Fitting a nanobody to a DUF5615 domain-containing protein

How does a binder cover a surface that is both oily and polar? Our site, on a DUF5615 domain-containing protein, sets a tryptophan-rich strand beside a helix bearing leucine, histidine and arginine, with acidic loops nearby. Burying the rings can pay, but polar groups pulled out of water need new partners.

Here is the target: MRLLIDEMHSPRVAEALRADGWDAVALAEDGTLRGSPDARLLAVAVEAGRTMVTEDNGDFLRLAHLSRSEGNAHCGIIITASTRFYRGSVAYPNNLIEALRRFLAAPPVDGDTWVWWLS

And here is the starting nanobody: EVQLVESGGGLVQPGGSLRLSCAASGSISSFYLMAWYRQAPGKGRELVAGIVYDDTTLYADSVKGRFTISRDNAKNTLYLQMNSLRPEDTAVYYCAFSDGQLVRLDDPDYWGQGTLVTVSS

All structures and binding effects here are predicted by a model, and none is an experimental result. Numbering runs sequentially along each chain, without an antibody scheme. Mutations are always in the binder, and each candidate is built from and compared with the working design, our best so far.

We begin with Y to I at position 32, T to I at position 56 and R to Y at position 104. Computed binding drops sharply. The original residues, one in each CDR, touch target W117, N57 and W114 respectively. With no reliable pose for the candidate, we cannot divide the blame.

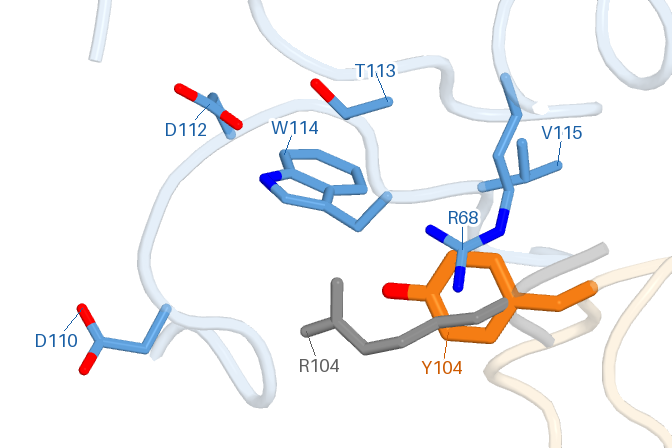
R to Y at position 104 near target D110, D112 and W114, with the old side chain gray, the new one orange and target residues blue. The close-ups each come from a single predicted structure, whose polar contacts are dashed; the discussion ignores those that don't recur across predictions.

Now take T to I at position 56 alone. It is predicted to bind worse. This CDR2 residue trades target N57 for D56 and W117, while binder Y32 leaves W117 and binder L47 loses its backbone hydrogen bond to target H65. Those losses may outweigh the new packing.

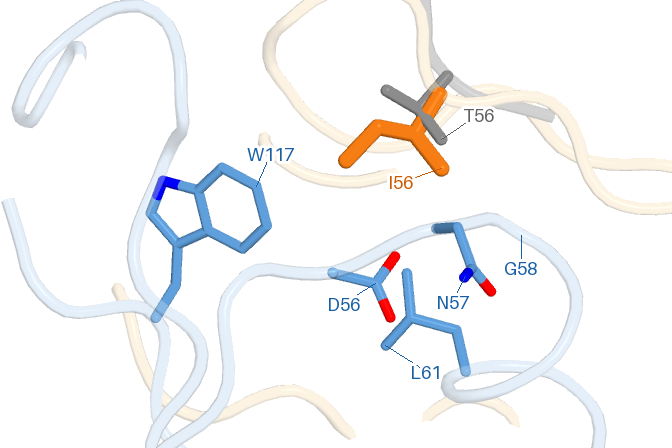
T to I at position 56, with target D56, N57 and W117.

Next comes Q to E at position 101, in CDR3. The predicted effect is strongly negative. Glutamine hydrogen-bonds to target S119 and the W117 backbone. Glutamate yields no dependable pose, perhaps because its side chain cannot donate a hydrogen bond.

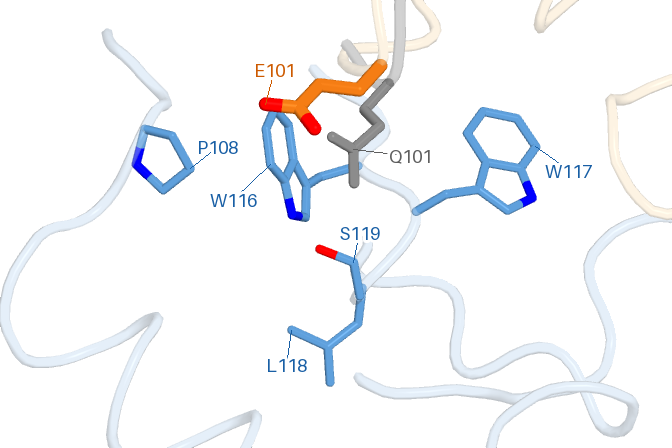
Q to E at position 101, overlaid on the earlier pose beside target W116, W117 and S119.

Combining Y to I at position 32, T to I at position 56 and L to F at position 58 is predicted to destabilize the complex greatly. Binder L58 originally rests on target G58, L61 and R62. The new arrangement is uncertain, so contacts offer no explanation.

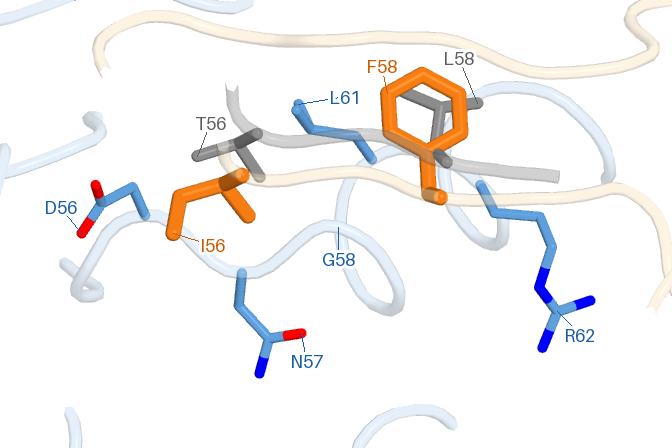
L to F at position 58 and T to I at position 56, near target N57, L61 and R62.

With V to D at position 103, computed binding goes far down. This CDR3 valine pairs its backbone with target V115 and leans on W117. No clear pose emerges, but burying a charge against tryptophan is plausibly costly.

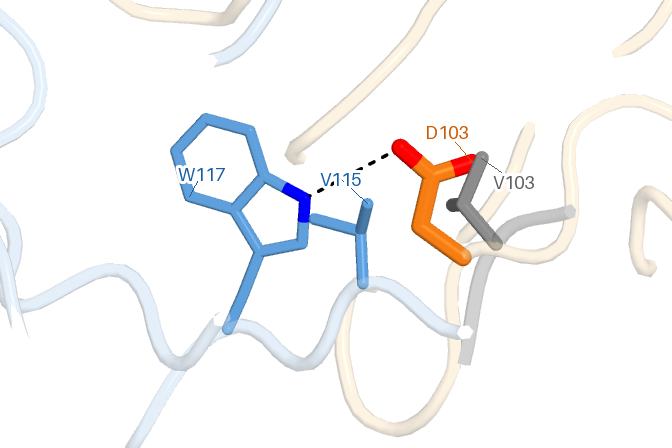
V to D at position 103, beside target V115 and W117.

Consider D to T at position 54, L to F at position 102 and V to I at position 103. This candidate is predicted to bind much worse. Binder L102 and V103 lie against the target's tryptophans. Larger groups might crowd them, though without a trustworthy pose that remains a guess.

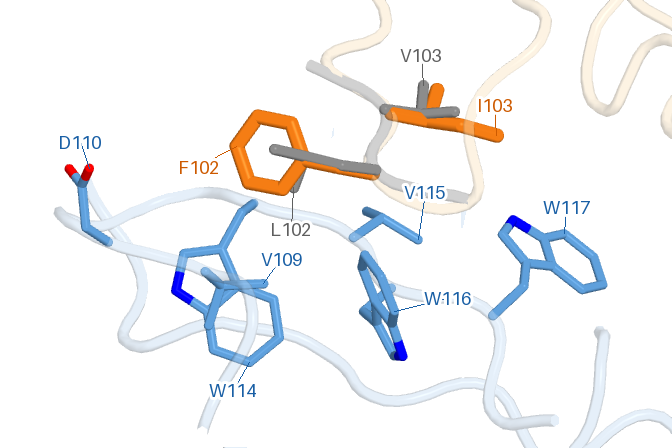
L to F at position 102 and V to I at position 103, along target W114, W116 and W117.

For T to S at position 56 with D to Q at position 106, the predicted effect is negative. Serine lets go of target N57, while glutamine, in CDR3, still touches target R68 but gives up the salt bridge. Either loss could matter.

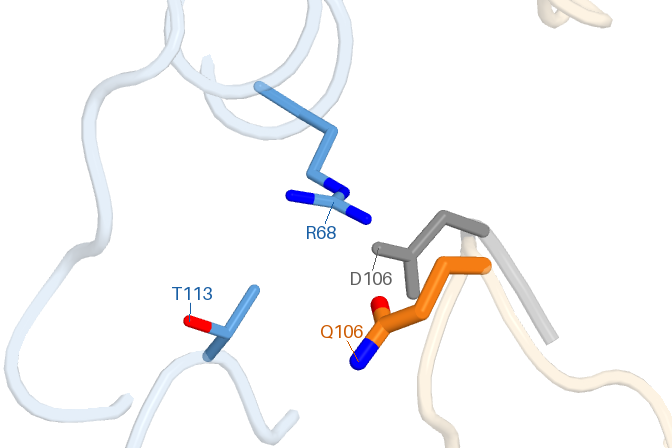
D to Q at position 106, with target R68 and T113.

What about L to R at position 105? Computed binding falls steeply. This CDR3 leucine sits against L61 and H65 on the target helix. The candidate cannot be placed reliably, and a long, charged side chain may fit poorly there.

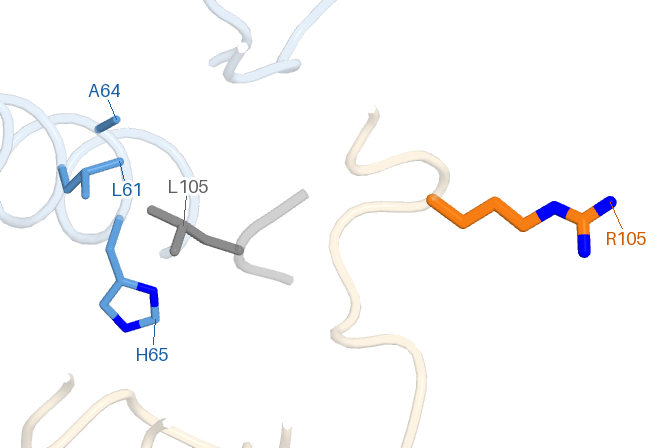
L to R at position 105, overlaid on the earlier pose near target L61, A64 and H65.

Changing D to N at position 54, in CDR2, is predicted to destabilize the complex severely. The aspartate only grazes target N57, and asparagine gives no settled pose. The contacts do not explain so large an effect.

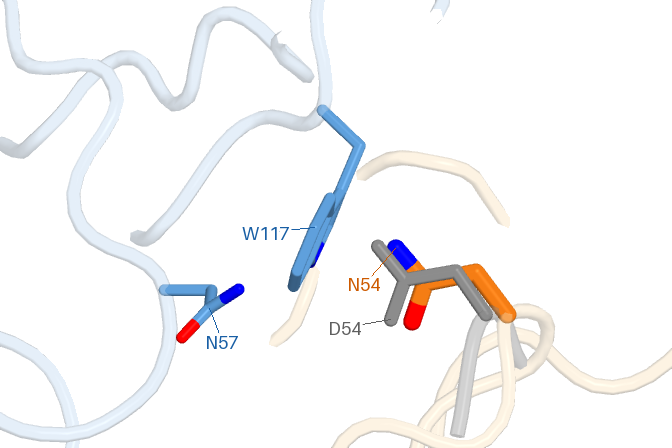
D to N at position 54, near target N57 and W117.

Now pair T to V at position 56 with D to Y at position 106. The predicted effect is strongly negative. The geometry is unresolved, but tyrosine cannot keep the salt bridge to target R68, which may contribute.

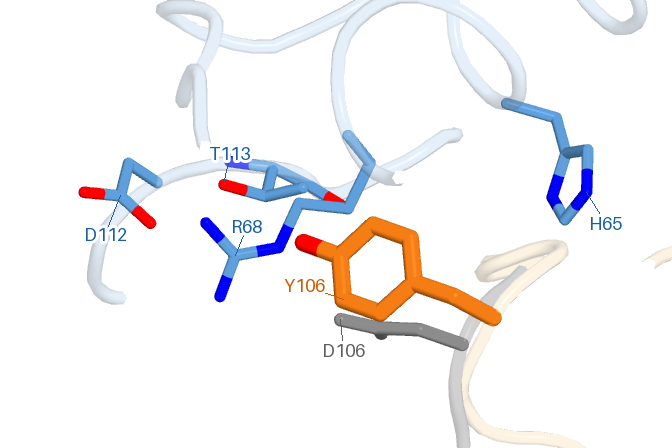
D to Y at position 106, overlaid on the earlier pose by target H65 and R68.

Take Y to L at position 32, Y to D at position 53 and R to Q at position 104. Computed binding stays about the same. Leucine still meets target W117, aspartate hardly does, and glutamine loses arginine's hydrogen bonds to the target backbone at D110 and D112. New packing by binder D54 on target T83 and W117 may compensate. The starting nanobody remains our working design.

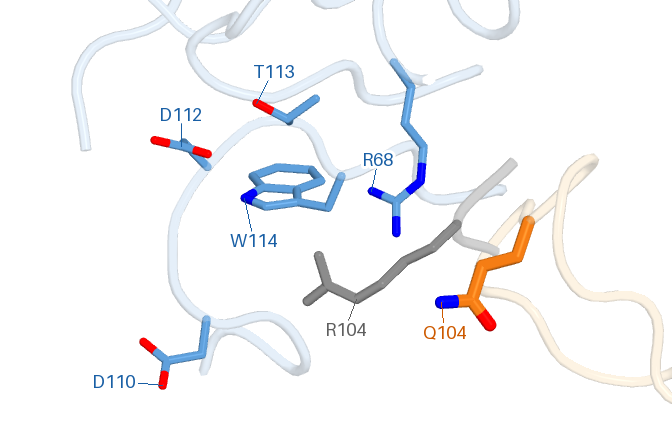
R to Q at position 104, among target R68, D110 and D112.

Next we have L to F at position 58 and R to Y at position 104. The pair is predicted to stabilize the complex. Phenylalanine lies against target L61 and R62. Tyrosine loses the bond to target D112 but keeps the one to the D110 backbone, and touches T113 as well as W114. Aromatic rings may cover these patches well, although neither mutation is isolated. Both enter the working design.

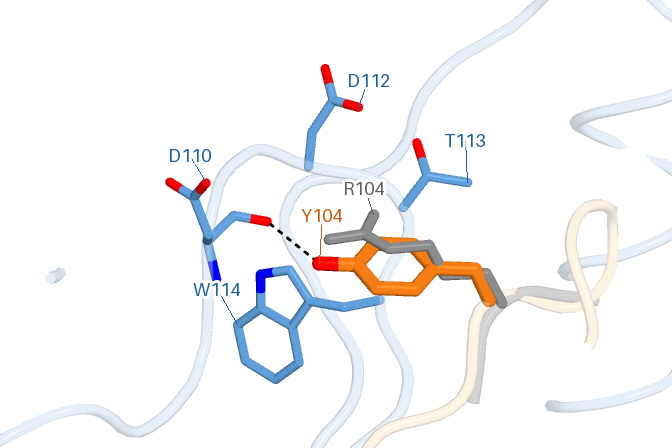
R to Y at position 104, with target D110, T113 and W114.

From there, we try Y to F at position 32, V to L at position 52 and L to A at position 102. Computed binding goes down sharply. Binder L102 spans target V109, W114 and W116. Alanine probably leaves a gap, but there is no credible pose to check.

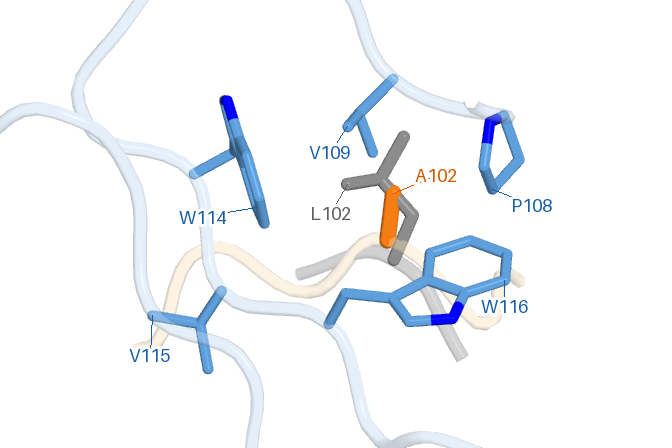
L to A at position 102, beside target V109, W114 and W116.

Another candidate carries F to Y at position 58, L to R at position 102 and Y to E at position 104. It is predicted to bind far worse. Its placement is uncertain, but arginine among the target's tryptophans and glutamate near target D110 are both plausible liabilities.

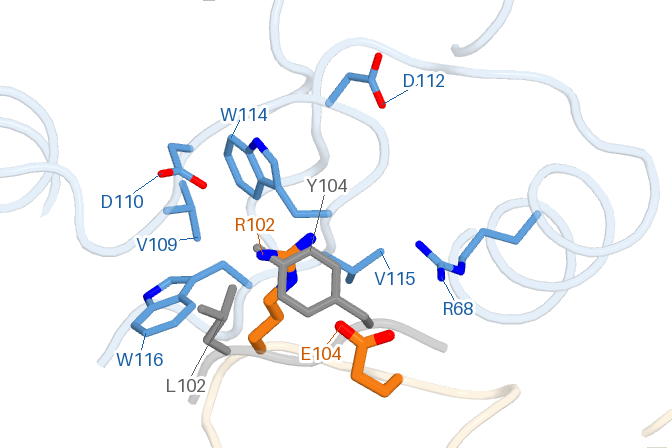
L to R at position 102 and Y to E at position 104, near target D110, W114 and W116.

With V to T at position 52, Y to F at position 53 and Q to R at position 101, the predicted effect is roughly neutral. Both CDR2 residues stay against target W117. Arginine preserves the hydrogen bonds to that residue's backbone, and touches target S119 without glutamine's bond to it. We keep the working design.

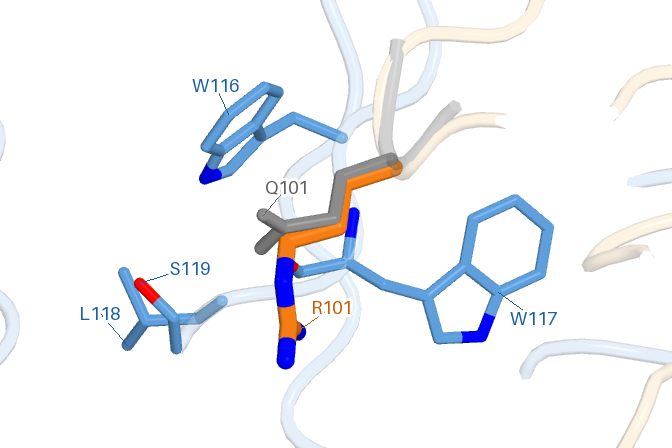
Q to R at position 101, with target W116, W117 and S119.

Now consider V to I at position 52, Y to R at position 53 and Y to Q at position 104. Computed binding falls a long way. The CDR2 replacements still reach target W117, but binder V103 no longer does, and glutamine abandons target D110, T113 and W114. Since an earlier candidate tolerates that glutamine, the combination may be responsible.

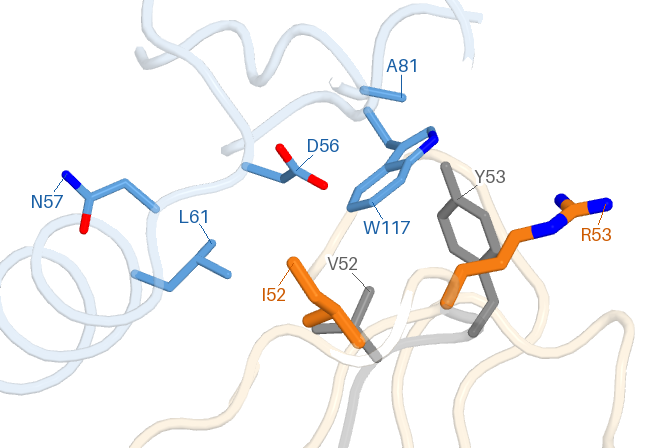
V to I at position 52 and Y to R at position 53, near target L61 and W117.

Take V to T at position 52, T to I at position 56 and Q to R at position 101. This candidate is predicted to bind better. Threonine stays on target W117, isoleucine reaches target D56 as well as N57, and arginine adds packing against W117. That isoleucine is unfavorable alone in the starting nanobody, so context may matter, but we cannot assign individual credit. All three mutations carry forward.

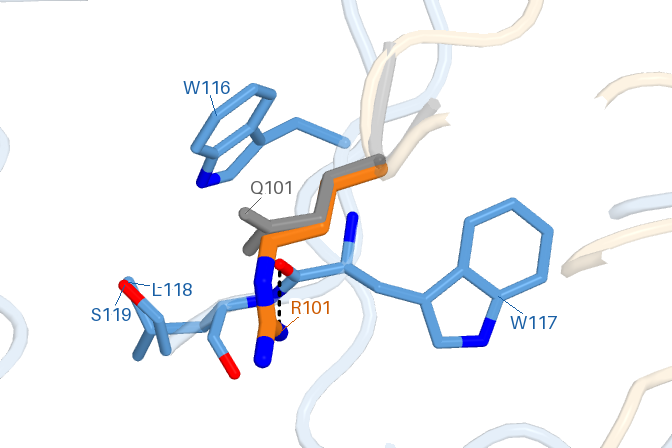
Q to R at position 101, alongside target W116, W117, L118 and S119.

Then comes L to V at position 105. Computed binding goes up. Where leucine touches target L61 and H65, valine meets S67, R68, N72 and T113, and pairs its backbone with T113. Binder framework residues Y37 and R45 gain hydrogen bonds to the helix, while binder L47 leaves target H65. The smaller side chain apparently lets the nanobody settle differently, and we keep it.

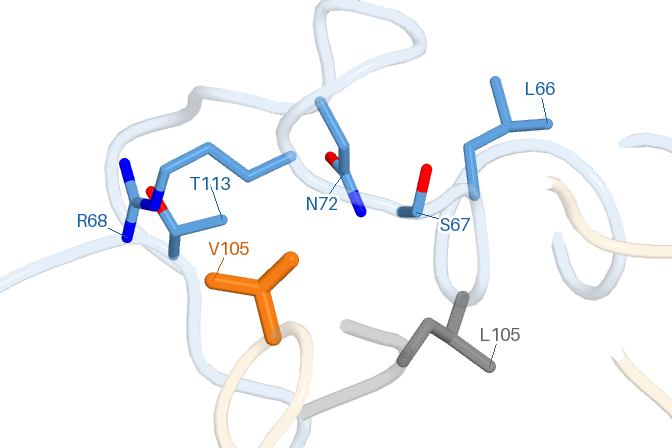
L to V at position 105, with the old binder overlaid on the new pose near target S67, R68, N72 and T113.

This is our best design, predicted to bind far better than the start, with T52, I56, F58, R101, Y104 and V105 as its new residues: EVQLVESGGGLVQPGGSLRLSCAASGSISSFYLMAWYRQAPGKGRELVAGITYDDITFYADSVKGRFTISRDNAKNTLYLQMNSLRPEDTAVYYCAFSDGRLVYVDDPDYWGQGTLVTVSS

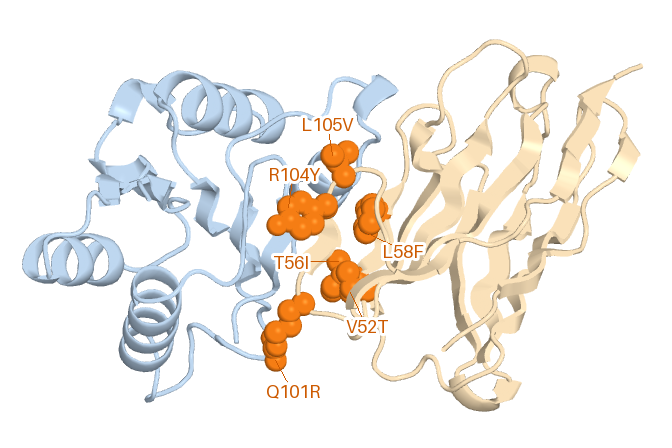
The whole final complex, target pale blue and binder pale orange, with side chains that differ from the start as orange spheres.

So what does this target want? The predictions favor a CDR3 that pairs its backbone with the target's, through binder positions 101, 103 and 105. They favor a hydrogen-bond donor at 101, leucine at 102 against the tryptophans, compact valines at 103 and 105, and at 104 a side chain that both covers target W114 and bonds to the D110 backbone.

Around that core, the favored binder gathers Y32, T52 and Y53 about target W117 and sets nonpolar I56 and F58 against the helix. It retains aspartate at 54 and 106, although the R68 salt bridge is absent from the final model. The predictions most clearly discourage acids at 101 and 103, arginine at 105 and asparagine at 54. Elsewhere, they favor judging mutations in context, because the same mutation can appear in both a poorer candidate and a better one.